The target is a bacterial type-4 uracil-DNA glycosylase.

Target sequence: MVQHEKIPLETLYDQASRCRGCELWQGRTNLVFGVGNPHADVLIVGEAPGEQEDLRGEPFVGRAGQLLNEMLGYAGLKREDIYIANVLKCRPPGNRNPQAPEIQACSYFLREQTRTIDPKYIVTLGNFAMKFILKTDKGITKMRGQVHQAGRFQVFPVYHPAYVLRNGSQRPVLQADFERLGQLLNG

Starting minibinder sequence: EEVDFADFVIPLNGTMLFFYRRGDDEYEVTATDGDDNKYELDVRVRRDGDDVEITVDVKGRRIEVRVRDGEDRIVTIRADDTEVEIQVDDDFFQ

Structure prediction before any mutation:
């Protein structure tokens, strides 16, 4: 068995804070590295920082973050029990979609965070995070609410909270997915 | 339900390209956006020594991909006078 030495999150943070691997560092207000329990059983993965996240330096602190916190309650989890990170650590201008050079330069940090935290479940929020992590062209509606094995990790896609905020009829679906996540954690 | 995993994925301007390896010199390529719209592709695959060259025409753009096989798999992507080299990380979930 080849062992990959885990990099402490503090070390990764220092690396990310000095990173100039793409152009996004020039336009950000703050690095949005991640937040939470470094030994979490659940790692939440989003796409990229939005405006509030960029201003505060923390992922998922706007309205979508508030809904996420509420949904964690249905899994029996508090925000401090989990770790939250995005694929990108710097906000793209105008909330545009991430581009390949940005992803390539930045995804190293998510990969190393994942290895160091070593979660039981990776919960992906929305189509982008799911498709990037699972490398599948299948849509979120078909894939959500189920465990998909990806290497040694178990991936559990759910709708992005921002999508649910725009489409309130989907709130019971998101709630049910987090209730199922809670069942998986207690089983 | 088992997921059919792509060999690698290239995100481009809100579209994601999925490269499914179907054989030594055989790739199937699909493209979707964040709303799961699918796009028509013209895909050509050619082996050049230890490399596989993949040319994808999508939405009036040409994307040239070179995949170097081996332990350190490297993907070179060329589009719109830009060339980007991506190291495919087989360790992300394996």
């Amino acid at each position: 068995m080849v062992q990959h030495e885990k990099i402490p999150l503090e070390t990764l943070y220092d690396q990310a804070s000095r990173c100039r691997g793409c152009e996004l560092w020039q336009g950000r207000t703050n690095l949005v590295f991640g937040v939470g329990n470094p030994h979490a059983d659940v790692l939440i993965v989003g796409e990229a920082p939005g405006e509030q996240e960029d201003l505060r330096g923390e992922p998922f602190v706007g309205r979508a973050g508030q809904l996420l916190n509420e949904m964690l309650g249905y899994a029996g989890l508090k925000r401090e029990d989990i770790y939250i990170a995005n694929v990108l650590k710097c906000r793209p201008p105008g909330n545009r979609n991430p581009q390949a050079p940005e992803i390539q330069a930045c995804s190293y940090f998510l990969r190393e965070q994942t290895r160091t935290i070593d979660p039981k479940y990776i919960v992906t929020l929305g189509n982008f995070a799911m498709k990037f992590i699972l490398k599948t062209d299948k849509g979120i509606t078909k894939m959500r609410g189920q465990v998909h094995q990806a290497g040694r990790f178990q991936v559990f896609p759910v709708y992005h909270p921002a999508y649910v905020l725009r489409n309130g009829s989907q709130r019971p679906v998101l709630q049910a997915d987090f209730e199922r996540l809670g069942q998986l954690l207690n089983g | 339900e088992e997921v059919d995993f792509a060999d690698f994925v290239i995100p481009l301007n809100g579209t994601m390209l999925f490269f499914y390896r179907r054989g030594d010199d055989e790739y199937e390529v699909t493209a979707t956006d964040g709303d799961d719209n699918k796009y028509e592709l013209d895909v050509r695959v050619r082996r050049d020594g230890d490399d596989v060259e993949i040319t994808v025409d999508v939405k009036g753009r040409r994307i040239e991909v070179r995949v170097r096989d081996g332990e350190d798999r490297i993907v070179t992507i060329r589009a719109d006078d830009t060339e980007v080299e991506i190291q495919v990380d087989d360790d992300f979930f394996q």

All structures and binding changes described here are computational predictions, not experimental observations.

## Variant 1: F18W+G34Y

The first variant evaluated is F18W+G34Y, and it is predicted to bind far more loosely than the starting design. The binder's Phe18 originally lies against target Lys131, Lys135, Thr136 and Asp137, while the backbone of its Gly34 hydrogen-bonds to target Asn127. The variant cannot be placed reliably on the target. Both substitutions add bulk, so crowding is plausible, but either could be responsible.

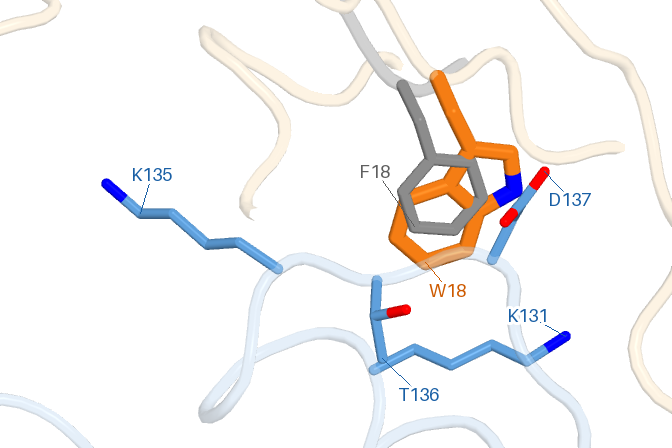
F18W beside target Lys131, Lys135, Thr136 and Asp137, with the old side chain in gray, the new one in orange and target residues in blue. Dashes in these pictures mark polar contacts in a single prediction; the text follows the consensus of the predictions, so the two can differ.

## Variant 2: Y20L

Should Y20L be made, recognition of the target is expected to deteriorate. The binder's Tyr20 rests against target Asp137 and hydrogen-bonds to both its side chain and its backbone. Leucine has no hydroxyl to offer, which probably explains why no dependable binding mode emerges. The starting design stays in place.

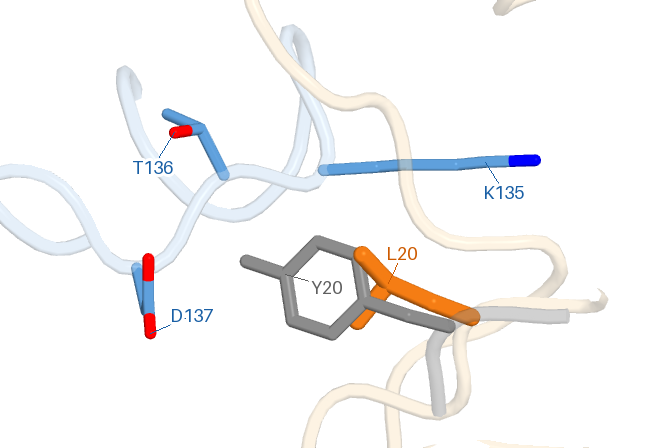
Y20L with target Lys135, Thr136 and Asp137.

## Variant 3: A6Y+V9W

With A6Y+V9W, the modelled interaction is essentially undisturbed. In a binder loop, Tyr6 exchanges alanine's backbone hydrogen bond to target Lys135 for a bond to the backbone of Lys131. On the first strand, Trp9 meets target Phe128 and Phe132, whereas valine touched Lys135. Meanwhile, binder Met16 loses target Phe128, and binder Asn13 loses its bond to target Gln99. Gains and losses seem to cancel, and neither substitution is kept.

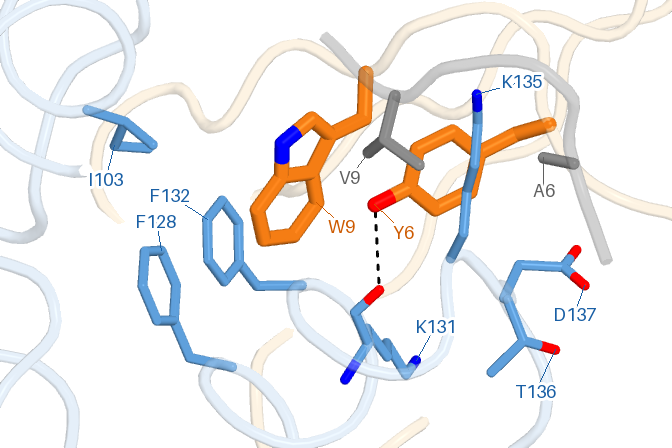
A6Y+V9W among target residues including Phe128, Lys131, Phe132 and Lys135.

## Variant 4: F18R+D89E

F18R+D89E leaves a much weaker predicted binder than the starting design, with no trustworthy bound structure. Arginine replaces the binder's Phe18 ring with a positive charge near target Lys131 and Lys135, which may repel it. D89E preserves the charge that pairs with target Arg111 and looks milder, although it is not tested alone.

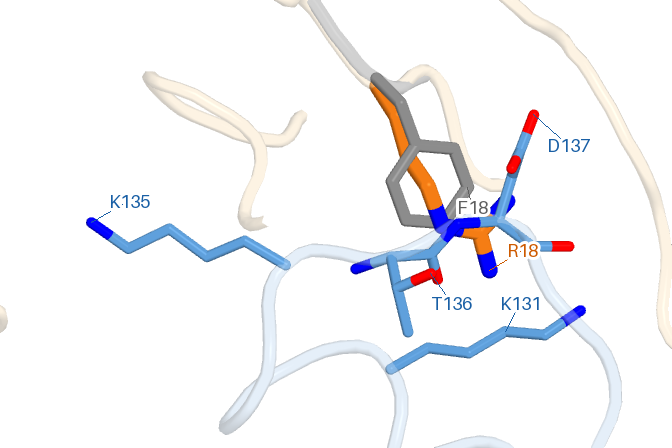
F18R overlaid on the earlier design's pose, near target Lys131, Lys135, Thr136 and Asp137.

## Variant 5: M16L+T32S+D89Y

The prediction for M16L+T32S+D89Y: probable impairment. In the starting binder, Met16 contacts target Phe128 and Lys131, Thr32 hydrogen-bonds to that lysine, and Asp89 forms a salt bridge with target Arg111. The substitutions shorten the first side chain, trim the second and remove the charge of the third. The variant's placement is uncertain, so the cause is unresolved, and all are dropped.

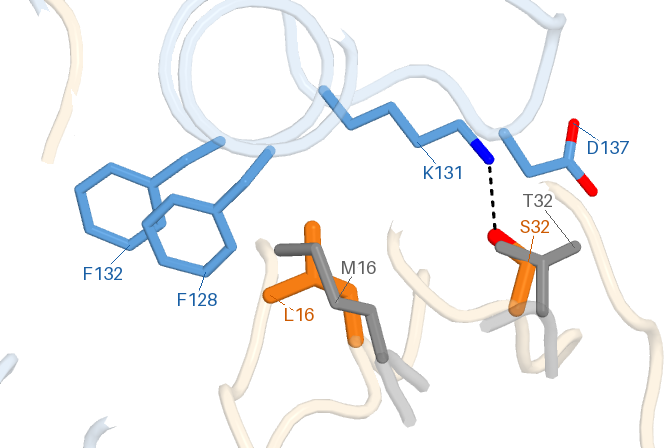
M16L+T32S with target Phe128, Lys131, Phe132 and Asp137.

## Variant 6: F5R

Here F5R raises predicted binding and gives the best design so far. In the binder's first loop, Phe5 simply leans on target Leu134. Arginine keeps that contact, adds target Lys135, and hydrogen-bonds to the backbone of target Ile133 and Leu134. These residues end a helix, where exposed carbonyls typically welcome a positive donor. That benefit apparently outweighs the nearby like charge of Lys135 and the lost bond between binder Asn13 and target Gln99.

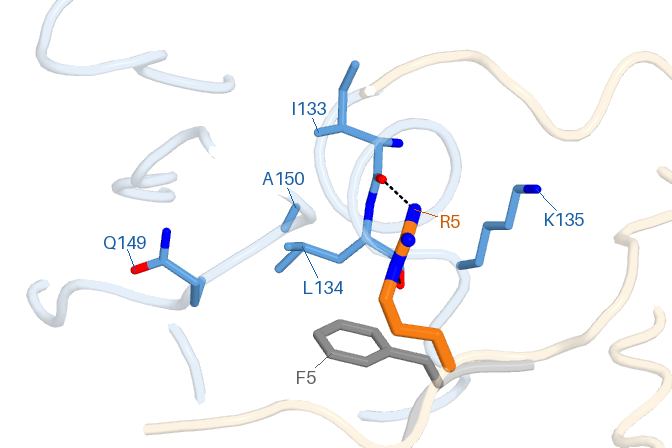
F5R near target Ile133, Leu134, Lys135 and Ala150.

## Variant 7: T30H

Next to be evaluated is T30H, and the result is a looser predicted binder than the best design so far. Thr30, on the binder's third strand, hydrogen-bonds to target Asp137. Histidine does so too and also presses against the aspartate, but binder Tyr20 loses its own packing there. The larger ring may disturb a well-fitted neighbor, and threonine stays.

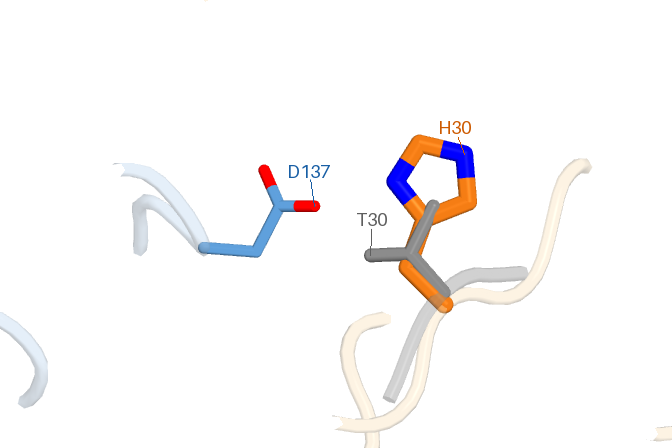
T30H beside target Asp137.

## Variant 8: A6W+I86F

Should A6W+I86F be made, recognition is predicted to deteriorate sharply. Binder Trp6 retains alanine's backbone bond to target Lys135 and adds bonds to the backbone of Lys131 and Thr136. Binder Phe86 reaches beyond target Gln104 to Ala100 and Pro101. However, binder Val3 loses target His148, and binder Arg5 loses its bond to target Ile133. These losses do not clearly explain so large a drop, but they show that added contacts can come at a cost elsewhere.

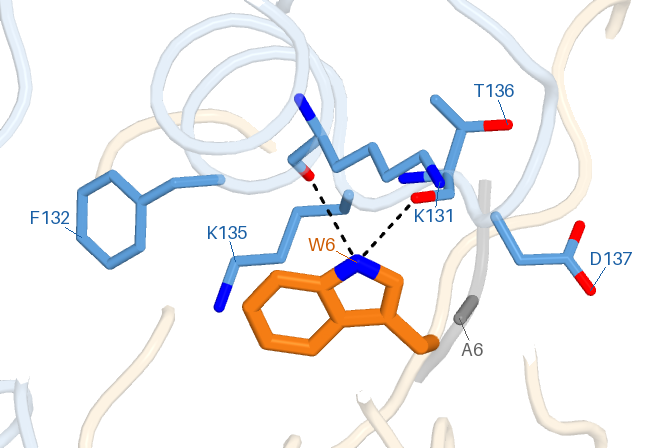
A6W among target Lys131, Phe132, Lys135 and Thr136.

## Variant 9: M16R+I86V

Due to M16R+I86V, the computed interaction is severely undermined, and no convincing complex is found. Binder Met16 normally lies against target Phe128 and Lys131, where arginine would face a nonpolar ring and a like charge. Valine shortens the binder side chain touching target Gln104. Either could contribute, and only F5R is carried forward.

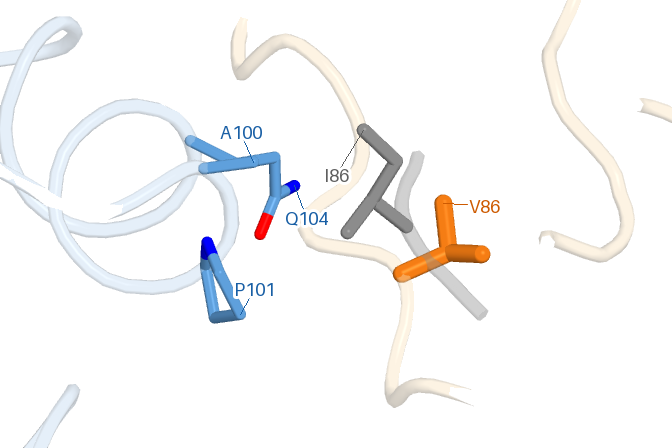
I86V overlaid on the earlier design's pose, with target Ala100, Pro101 and Gln104.

## Variant 10: V84F+F92I

V84F+F92I leaves the design a stronger predicted binder, and both substitutions are kept. On the binder's last strand, Phe84 extends valine's contact with target Pro101 to Ala100. In the tail, Ile92 still touches target Arg111 but trades Leu110 and Ile133 for Arg115 and Phe153. Binder Asp91 gains a salt bridge to target Lys135 as binder Asp89 loses its bridge to Arg111. Better nonpolar fit at either site could account for the gain.

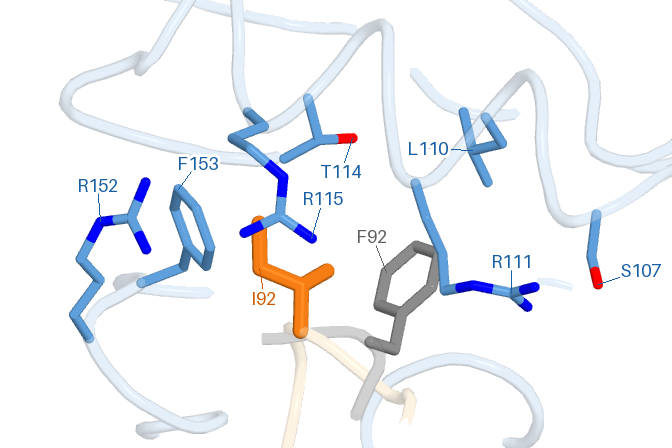
F92I among target residues including Leu110, Arg111, Arg115 and Phe153.

## Variant 11: P11V+Q94N

The forecast for P11V+Q94N: probable improvement. Binder Val11 retains proline's backbone bond to target Ala100 and its packing with Ile103 and Phe128, though not its packing with Ala100. At the binder's end, Asn94 hydrogen-bonds to target Lys135, which glutamine only grazed. That bond may help, as may valine's preference for strands. Both substitutions join the best design so far.

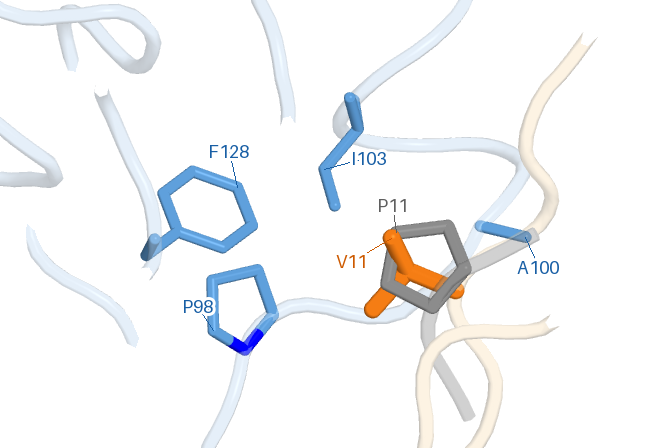
P11V with target Pro98, Ala100, Ile103 and Phe128.

## Variant 12: F84R+I92F

Here F84R+I92F greatly lowers predicted binding. Binder Arg84 keeps target Gln104 but gives up the ring's contacts with Ala100 and Pro101. Binder Phe92 retains isoleucine's partners and adds target Thr114, while binder Val3 and Arg5 lose some packing. Because earlier best designs carried Phe92, suspicion falls more on placing arginine at a nonpolar patch, though the pair cannot prove it. Neither is kept.

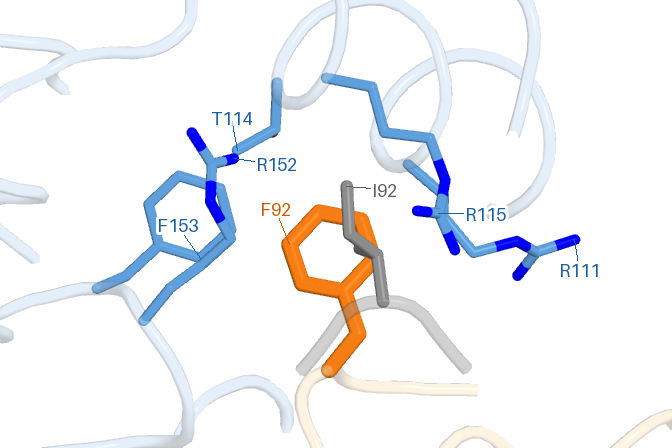
I92F near target Arg111, Thr114, Arg115 and Phe153.

## Variant 13: N13D+G34A

Now N13D+G34A is evaluated, and it is predicted to bind about as tightly as the best design so far. Binder residue 13 only brushes the target loop around Asn97, whether as asparagine or aspartate. Binder Ala34 preserves glycine's backbone bond to target Asn127. Little changes at either position, and the variant is set aside.

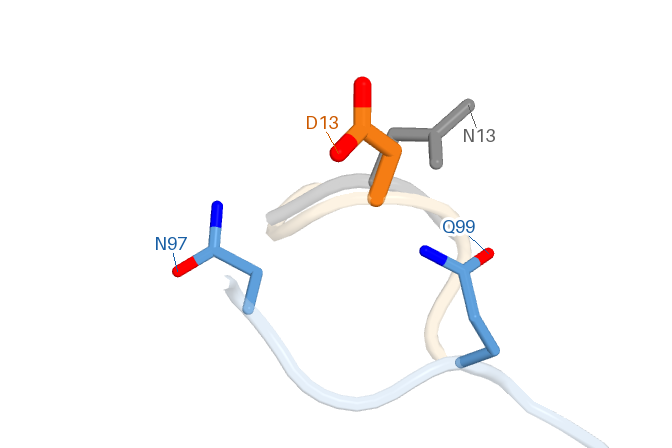
N13D beside target Asn97 and Gln99.

## Variant 14: L12D+G34A+E85Q

Should L12D+G34A+E85Q be made, recognition is expected to improve. Binder Asp12 settles against target Ala100, which leucine scarcely reached. Binder Ala34 keeps the bond to target Asn127 and touches Phe128, while binder Gln85 turns a glancing contact with target Gln104 into a backbone hydrogen bond.

Further backbone bonds link binder Asp7 to target Lys135 and binder Asn13 to target Pro98, although binder Arg5 and Thr32 each give up a hydrogen bond. This suggests that the binder seats itself a little differently. G34A brought no gain alongside N13D, so its new partners may matter more, but none is isolated. All three are carried forward.

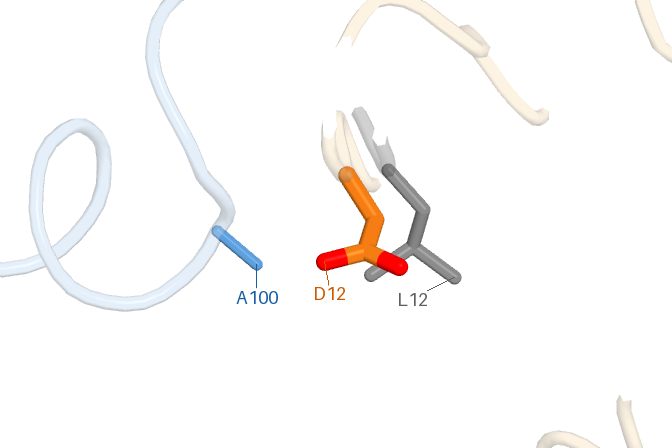
L12D beside target Ala100.

## Variant 15: N13D+T55V+I86M

With N13D+T55V+I86M, the predicted interaction is largely undisturbed. Binder Asp13 keeps the bond to target Pro98, as suits a contact made through the backbone. Binder Met86 touches target Gln104 as isoleucine did, and binder position 55 has no lasting target contact before or after. Gains and losses elsewhere appear to balance, and the best design so far stands.

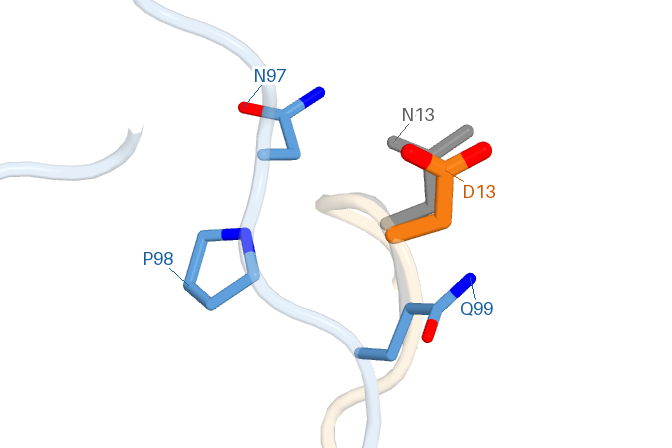
N13D with target Asn97, Pro98 and Gln99.

## Variant 16: N13D+A79V+D81G

N13D+A79V+D81G leaves a roughly equally good predicted binder. Asp13 again preserves the binder's backbone bond to target Pro98, and binder positions 79 and 81 do not consistently touch the target in either form. These substitutions are not adopted.

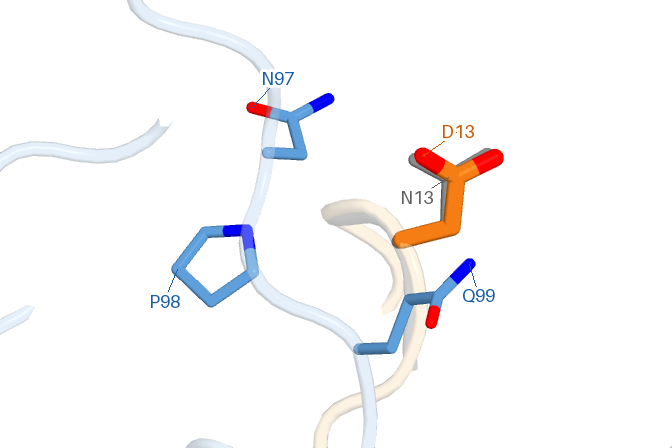
N13D near target Asn97, Pro98 and Gln99.

## The resulting design

The best design overall is variant 14, which carries F5R+P11V+L12D+G34A+V84F+E85Q+F92I+Q94N. It is predicted to bind far better than the starting design, with a confidently modelled interface.

Final sequence: EEVDRADFVIVDNGTMLFFYRRGDDEYEVTATDADDNKYELDVRVRRDGDDVEITVDVKGRRIEVRVRDGEDRIVTIRADDTEFQIQVDDDIFN

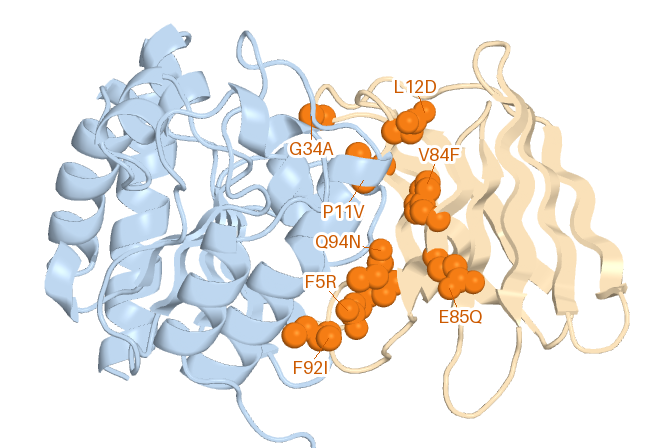
The whole final complex, with the target in pale blue, the binder in pale orange and side chains that differ from the start as orange spheres.

## What this target wants

The predictions favor preserving the binder face that meets the target between Asn127 and Asp137. Binder Met16 and Phe18 supply nonpolar packing, Tyr20 and the compact Thr30 offer hydroxyls to target Asp137, and binder Asp36 pairs with target Lys131. Arginine is favored over phenylalanine at binder position 5, probably because it can bond to the backbone at target Leu134.

Other preferences come from combined substitutions and are less certain. The favored binder has an aromatic ring at 84 against target Ala100 and Gln104, valine at 11 against target Ile103 and Phe128, and a small residue at 34. Its hydrophobic Ile92 and Phe93 cover the target helix around Arg111, while backbone hydrogen bonds secure its first strand and flanking loops.

The predictions disfavor leucine at binder position 20 and histidine at 30. Combined substitutions also caution against arginine at 16, 18 or 84, and against the bulky pairs F18W+G34Y and A6W+I86F. Aspartate at 13 and the substitutions at noncontacting positions appear tolerated, but bring no evident gain in predicted binding.